# Sequence variants of a nanobody designed against a DUF4174 protein

The target was a DUF4174 domain-containing protein from Microbulbifer agarilyticus: MRRLSIYLITLAFTALTTTATAADQLKQYQWKQRVLLIHANENVGAVRLMLDQNQQAINERDLVWFLVSPSGIQSNREQDITPSLKQQITNTLKESPGAAAVLIGKDGSIKGRYSDLNLDVAFGLIDTMPMRKKEMSDP

The starting binder was a 117-residue nanobody (VHH): EVQLVESGGGLVQPGRSLTLSCAASGSNFSSYSMGWYRQAPGKQRELVAAIASGGPGYADSVKGRFTISRDNAKNSIYLQMNSLRPEDTALYYCARDLESASSIAYWGQGTQVTVSS

Structure prediction before any mutation:
Amino acid sequence: MRRLSIYLITLAFTALTTTATAADQLKQYQWKQRVLLIHANENVGAVRLMLDQNQQAINERDLVWFLVSPSGIQSNREQDITPSLKQQITNTLKESPGAAAVLIGKDGSIKGRYSDLNLDVAFGLIDTMPMRKKEMSDP
Amino acid sequence: EVQLVESGGGLVQPGRSLTLSCAASGSNFSSYSMGWYRQAPGKQRELVAAIASGGPGYADSVKGRFTISRDNAKNSIYLQMNSLRPEDTALYYCARDLESASSIAYWGQGTQVTVSS
């Protein structure tokens, strides 16, 4: 009499659990860091090289940057970018049509919208700010 | 010209509360950032709390104990300081436009807070 052996094939989907917290938003940088949001398509490699070449000047100004491209979002922050933060970055860039970059000050307000990213222009603006002048005079 | 006038400082025992006030002159009060800095003897001046249209922010050392608020009708900001500690002893300054591209900051003269153990 036939023995029926039923093989259960268990497909284990390892779901990547992303723990999005309500606190992982751009406002976490308010009063701590300045934020530079950048949108790039075909020139993403050139933009990344410029950011890497200016790492010291970026760090001296407490600047966190987010580089949005078709391949995703890159940043100089240590933590991975959560879905909630990604959505806020994307929405902020959409609200600035024609801008390739948006600079957000330590007070959380937009200080500049740029059709082309030029770090010397962004640094020059930051260096006029009284909080930045205080940072430079009180090492 | 903008003038900032702080008040509400004093001598208090640890665990007690104080409210600091800063009255600002000038127009468009609601459109600019304001904050409280403090400087303890022998220390650098540090940001304590600040407020802008995006809401308040706090230094980690005061979060949960201090609350900044703004009254646009009175052109004033306030710092509610609860559960005061000896390390909160400092000269407290009101300031505005510290992150402004206009390149001008405005500072008050300061109000002394002393928490005596």

The site on the target comprised a segment around W31 and R34, the G105–D107 loop with nearby K111, and a largely helical stretch from L125 to K134 leading into the C-terminal tail. All structures and binding effects described here were computed, and none was measured. Each variant was compared with the parent sequence, meaning the best design up to that point. Nanobody residues were numbered sequentially, and all mutations were in the nanobody.

## S33Y+A50F

S33 in CDR1 and A50 in CDR2 both rested against target W31, and both were given aromatic side chains. S33Y+A50F was predicted to be highly unfavorable for binding. No reliable binding mode emerged, possibly because the added rings left too little room for the tryptophan.

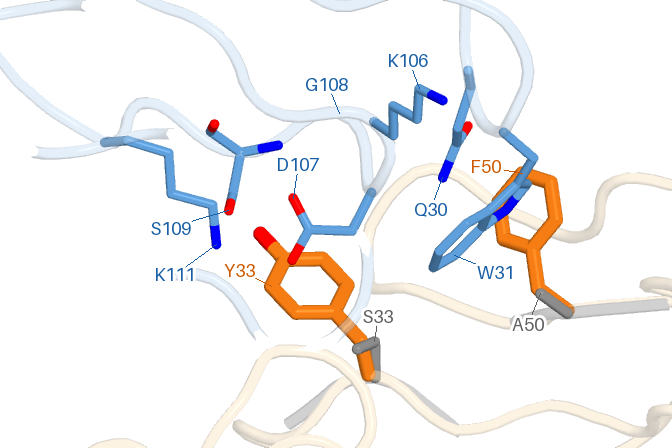
S33Y+A50F overlaid on the parent pose near target W31 and D107, with old side chains gray, new ones orange and target residues blue. Each close-up shows one of several predicted models, with close polar atoms joined by dashes; the discussion ignores those that don't recur across predictions.

## E99W+I104Y

In CDR3, E99 formed a salt bridge with target R34, hydrogen-bonded to the K106 backbone and, through its own backbone, to K111, and packed against G105–D107 and M129. Binder I104 only grazed target P130. Applied to the parent sequence, E99W+I104Y strongly disfavored predicted binding. The nanobody could not be placed with confidence, plausibly because tryptophan cannot pair with an arginine as a carboxylate does.

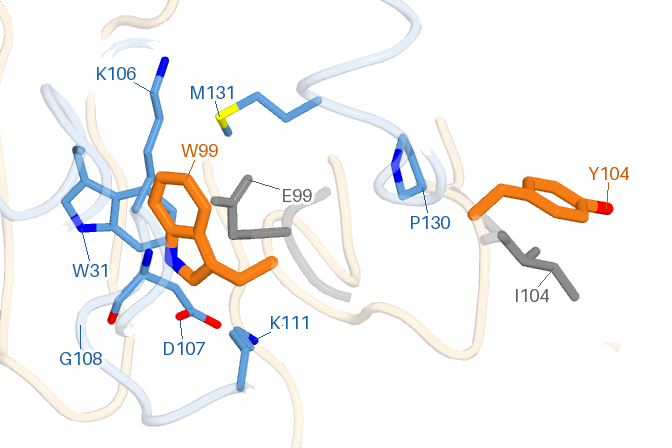
E99W+I104Y overlaid on the parent pose near target K106, K111 and P130.

## S30G+A52F

S30 in CDR1 had no consistent target contact, whereas A52 in CDR2 lay against target W31. The modelled interaction of the S30G+A52F variant lost strength relative to the parent sequence. Its pose was uncertain. Crowding of the tryptophan by phenylalanine was a likely cause, although a more flexible CDR1 could have contributed.

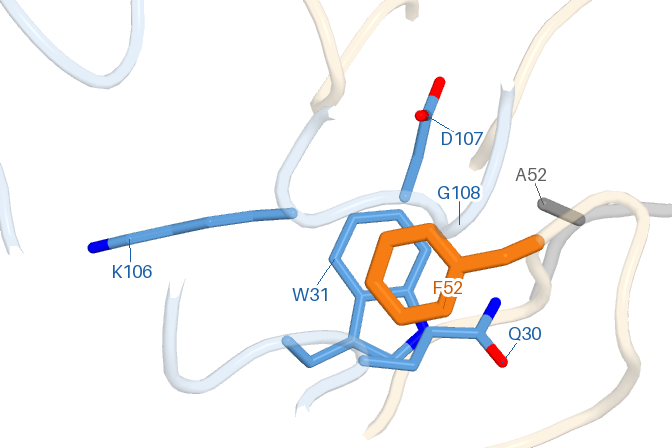
A52F overlaid on the parent pose near target Q30 and W31.

## A50M+E99W

This pair enlarged A50, beside target W31, and replaced E99, the partner of target R34. A50M+E99W was computed to be very unfavorable for binding. No dependable complex was obtained. A second failure involving E99W cast suspicion on the loss of the glutamate, without clearing the methionine.

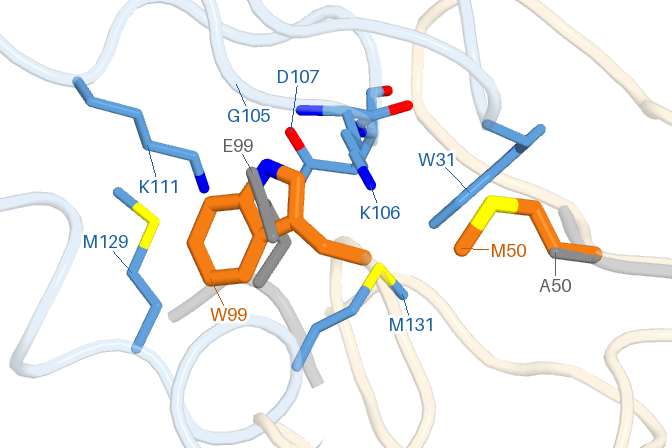
A50M+E99W overlaid on the parent pose near target W31, K106 and M129.

## D97G+L98F

In CDR3, D97 brushed target P130, while L98 packed against target M131 and shared a main-chain hydrogen bond with it. Introducing D97G+L98F heavily disfavored binding in the model. The new contacts could not be assigned, but a flexible glycine or a bulkier ring might have disturbed that backbone pairing.

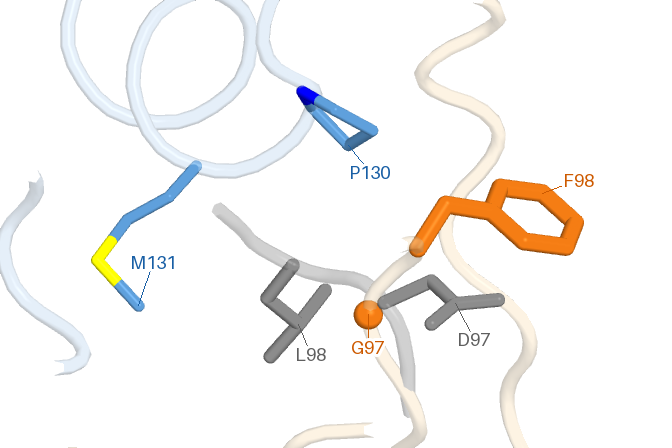
D97G+L98F overlaid on the parent pose near target P130 and M131.

## A52G+P56A

Two CDR2 residues were made smaller: A52, which packed against target W31, and P56, which scarcely reached it. The A52G+P56A variant roughly kept the predicted binding strength of the parent sequence and was not carried forward. G52 retained only marginal contact with the tryptophan, but the backbone of binder G55 gained a hydrogen bond to it, perhaps offsetting the lost packing.

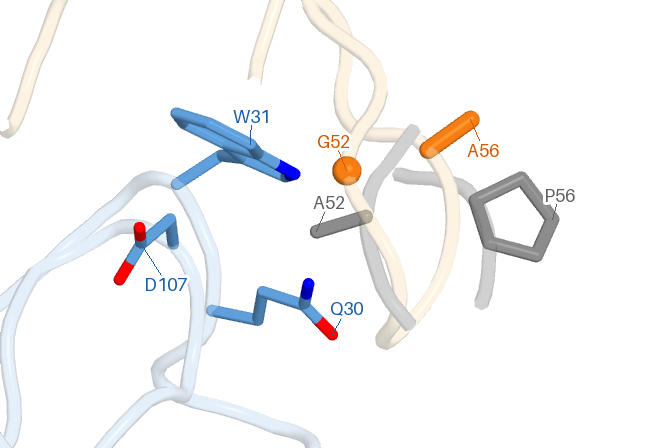
A52G+P56A with target Q30, W31 and D107.

## G54N+E99Q

G54 in CDR2 lay at the fringe of target Q30, and E99 held the salt bridge to target R34. G54N+E99Q was predicted to be strongly unfavorable for binding. The pose was unresolved. Since glutamine preserves the size of glutamate, the result suggested a need for the charge, although the effect of G54N could not be separated.

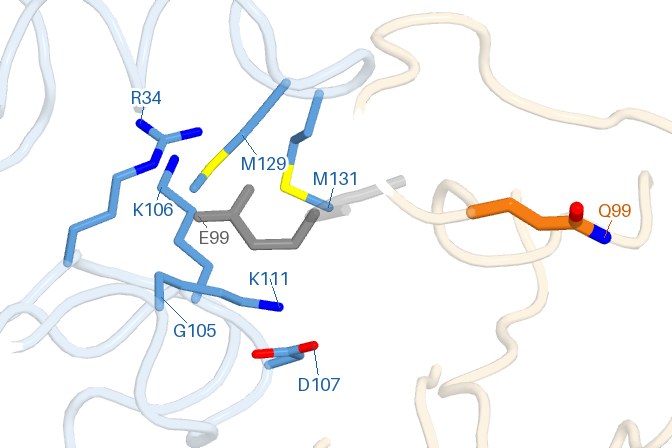
E99Q overlaid on the parent pose near target R34, K106 and K111.

## A52Y+L98V

These mutations altered two packing residues, A52 against target W31 and L98 against target M131. In the parent background, A52Y+L98V greatly disfavored computed binding. No convincing arrangement was found. Tyrosine may have been too large for its position, and the shorter, branched valine may have fitted the methionine poorly.

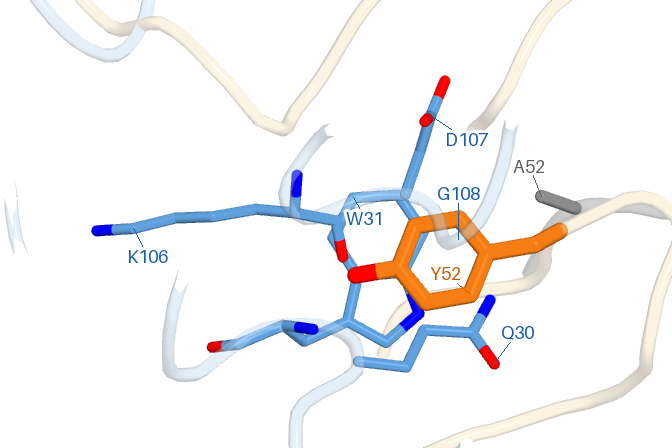
A52Y overlaid on the parent pose near target W31 and D107.

## G55L+D97V

Both original residues made only glancing contacts, G55 in CDR2 with target Q30 and W31, and D97 with target P130. The predicted interaction of the G55L+D97V variant was far weaker than that of the parent sequence. It had no trustworthy pose, and such sparse original contacts did not explain the loss.

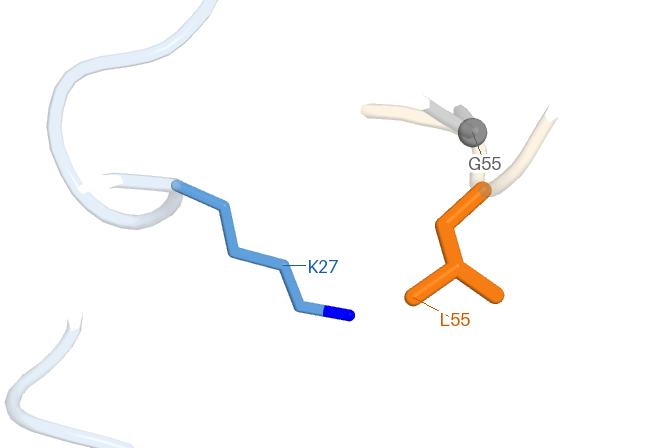
G55L overlaid on the parent pose near target K27.

## G57F+A101M

G57 in CDR2 lightly touched target W31, and A101 in CDR3 skirted target L125, T128 and M129. G57F+A101M was unfavorable for modelled binding. The placement of the nanobody became doubtful, perhaps because one or both positions lacked space for a large hydrophobic group.

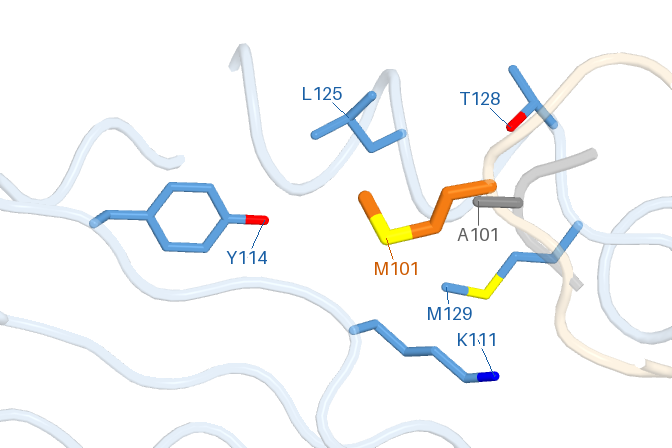
A101M with target L125, T128 and M129.

## I51V+G55N

In CDR2, I51 had minimal contact with target W31, as did G55 with target Q30 and W31. Applied to the parent sequence, I51V+G55N was predicted to be about binding-neutral, and it was not retained. The N55 backbone hydrogen-bonded to target W31, while a salt bridge between framework D60 and target K32 disappeared. These changes may have cancelled out.

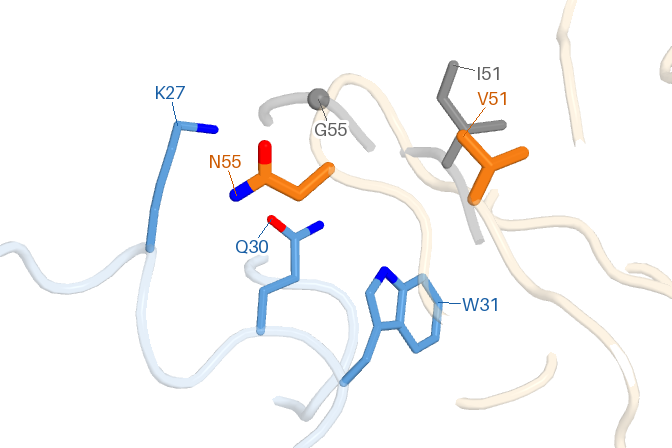
I51V+G55N with target K27, Q30 and W31.

## A52R+S100V

A52 packed against target W31, while S100 in CDR3 sat loosely beside target K111 and T128–P130. The A52R+S100V variant lost much of the computed binding strength of the parent sequence. Its binding mode was undetermined. Like the aromatic residues tried at position 52, arginine was probably too bulky, and it also brought positive charge toward a lysine-rich site.

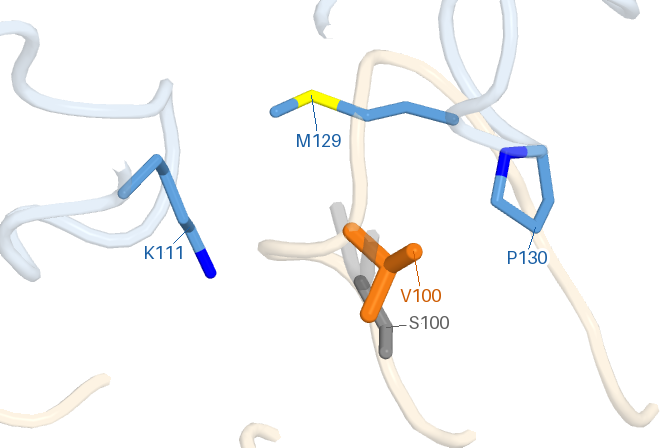
S100V overlaid on the parent pose near target K111, M129 and P130.

## S33R+E99N

This pair replaced S33, next to target W31, and E99, which bridged to target R34. S33R+E99N was expected from the calculation to be severely unfavorable for binding. No well-defined complex resulted. Adding a positive charge while removing a negative one probably suited this basic surface poorly.

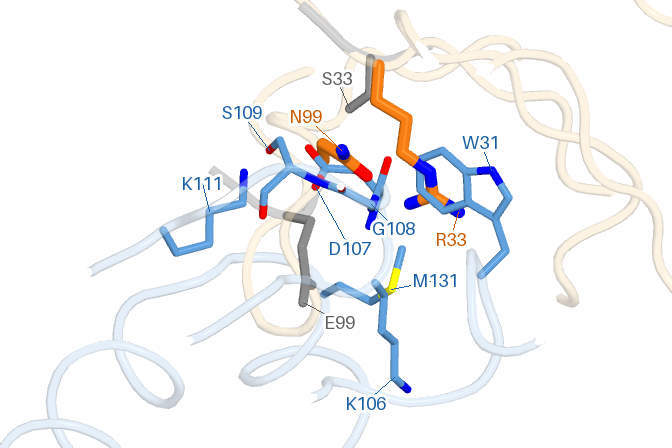
S33R+E99N overlaid on the parent pose near target W31, K106 and K111.

## S100V+S103G

Both CDR3 serines made faint contacts, S100 with target K111 and T128–P130, and S103 with target T128, P130 and K133. Introducing S100V+S103G favored predicted binding, and the variant became the parent sequence. V100 and G103 remained peripheral, although the backbone of binder G55 gained a hydrogen bond to target W31. The local contacts did not account for the improvement; glycine may have allowed CDR3 a more suitable conformation.

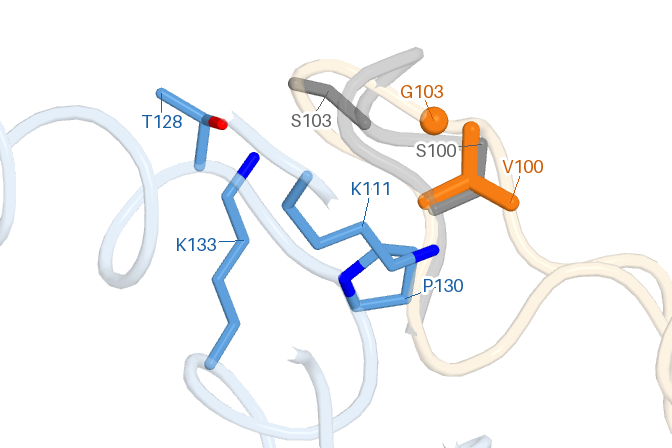
S100V+S103G with target K111, T128, P130 and K133.

## G55P+P56N

In the new parent sequence, the G55 backbone hydrogen-bonded to target Q30 and W31, and P56 only grazed the latter. The modelled interaction of the G55P+P56N variant gained strength, and both mutations were carried forward. P55 packed against target K27 and kept a backbone hydrogen bond to W31, while binder N56 remained marginal.

Elsewhere, framework Q44 gained a hydrogen bond to the backbone of target S137, and binder A101 replaced S102 as a backbone hydrogen-bond partner of target T128. Binder S33 lost its packing with target W31, and binder D60 its salt bridge with target K32. Proline may have both added contact and stiffened CDR2 in a useful shape, but neither mutation was tested alone.

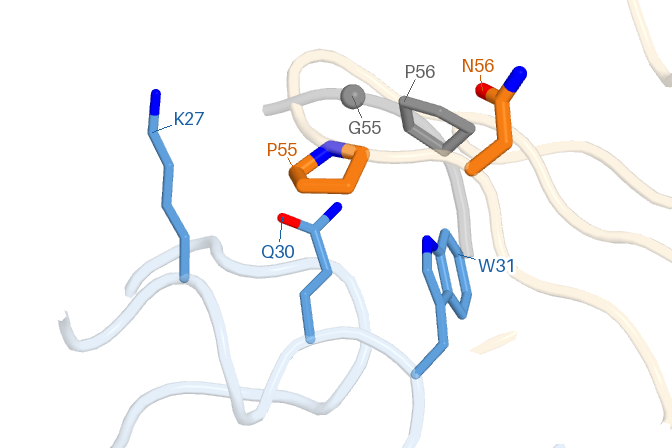
G55P+P56N with target K27, Q30 and W31.

## V100S+A105E

V100, in slight contact with target T128–P130, was returned to serine, and A105 in CDR3, which packed against target P130, became glutamate. V100S+A105E was predicted to be highly favorable for binding and gave the new parent sequence. E105 preserved the packing and formed a salt bridge with target K134, whereas S100 made little contact.

Framework R45 no longer lay close to the like charge of target K134, and binder E99 gained packing with target M131. The hydrogen bond from binder Q44 to target S137 was lost, as was packing of binder A101 with target L125. Exchanging repulsion for attraction at K134 was the likeliest explanation, although the reversion at position 100 may have contributed.

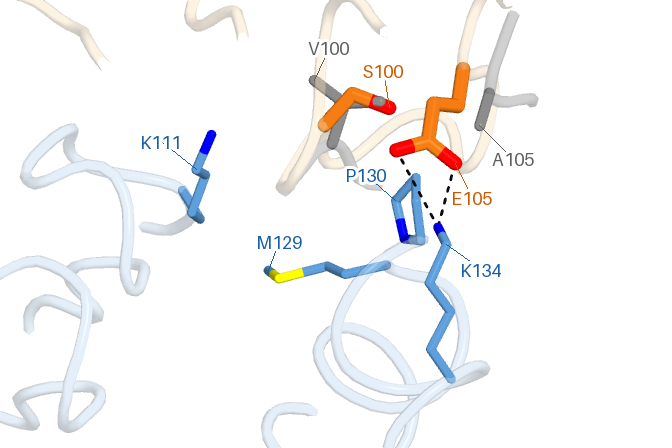
V100S+A105E with target K111, M129, P130 and K134.

## G55P+P56N+S103G+A105E and the preferences of the site

The best design carried G55P+P56N+S103G+A105E, had a confidently modelled interface, and far surpassed the starting nanobody in predicted binding: EVQLVESGGGLVQPGRSLTLSCAASGSNFSSYSMGWYRQAPGKQRELVAAIASGPNGYADSVKGRFTISRDNAKNSIYLQMNSLRPEDTALYYCARDLESASGIEYWGQGTQVTVSS

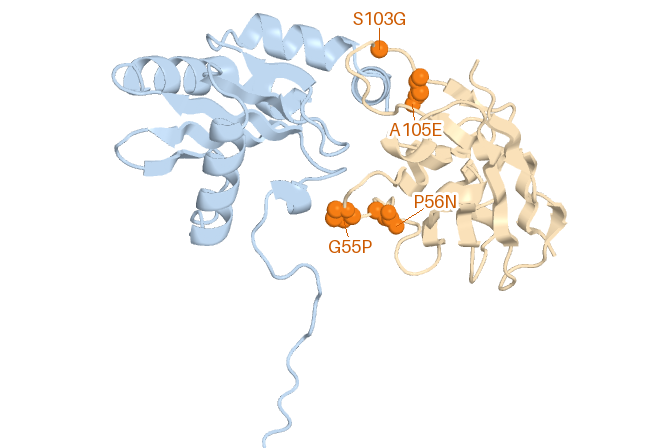
The whole final complex, with the target pale blue, the binder pale orange and the side chains of G55P+P56N+S103G+A105E as orange spheres.

The predictions favored an acidic CDR3 facing the basic residues of the target, with E99 paired to target R34 and E105 to target K134. Framework Y37 and W107 also packed against that lysine. Binder L98 supplied aliphatic packing and a main-chain hydrogen bond at target M131, and the backbone of the small A101 bonded to target T128. Around target W31, the preferred binder surface was compact, with alanine at positions 50 and 52 and a proline at 55 that also reached target K27. Binder N56 and G103 accompanied improvements but made little contact.

The predictions argued against replacing E99, even with a similar neutral amide, against large side chains at binder positions 33, 50 and 52, and against altering D97 or L98. Because the mutations came in pairs, these preferences were inferred from recurring patterns. Overall, the models favored a binder that left room for target W31, preserved the backbone pairing with M131, and offered carboxylates to R34 and K134.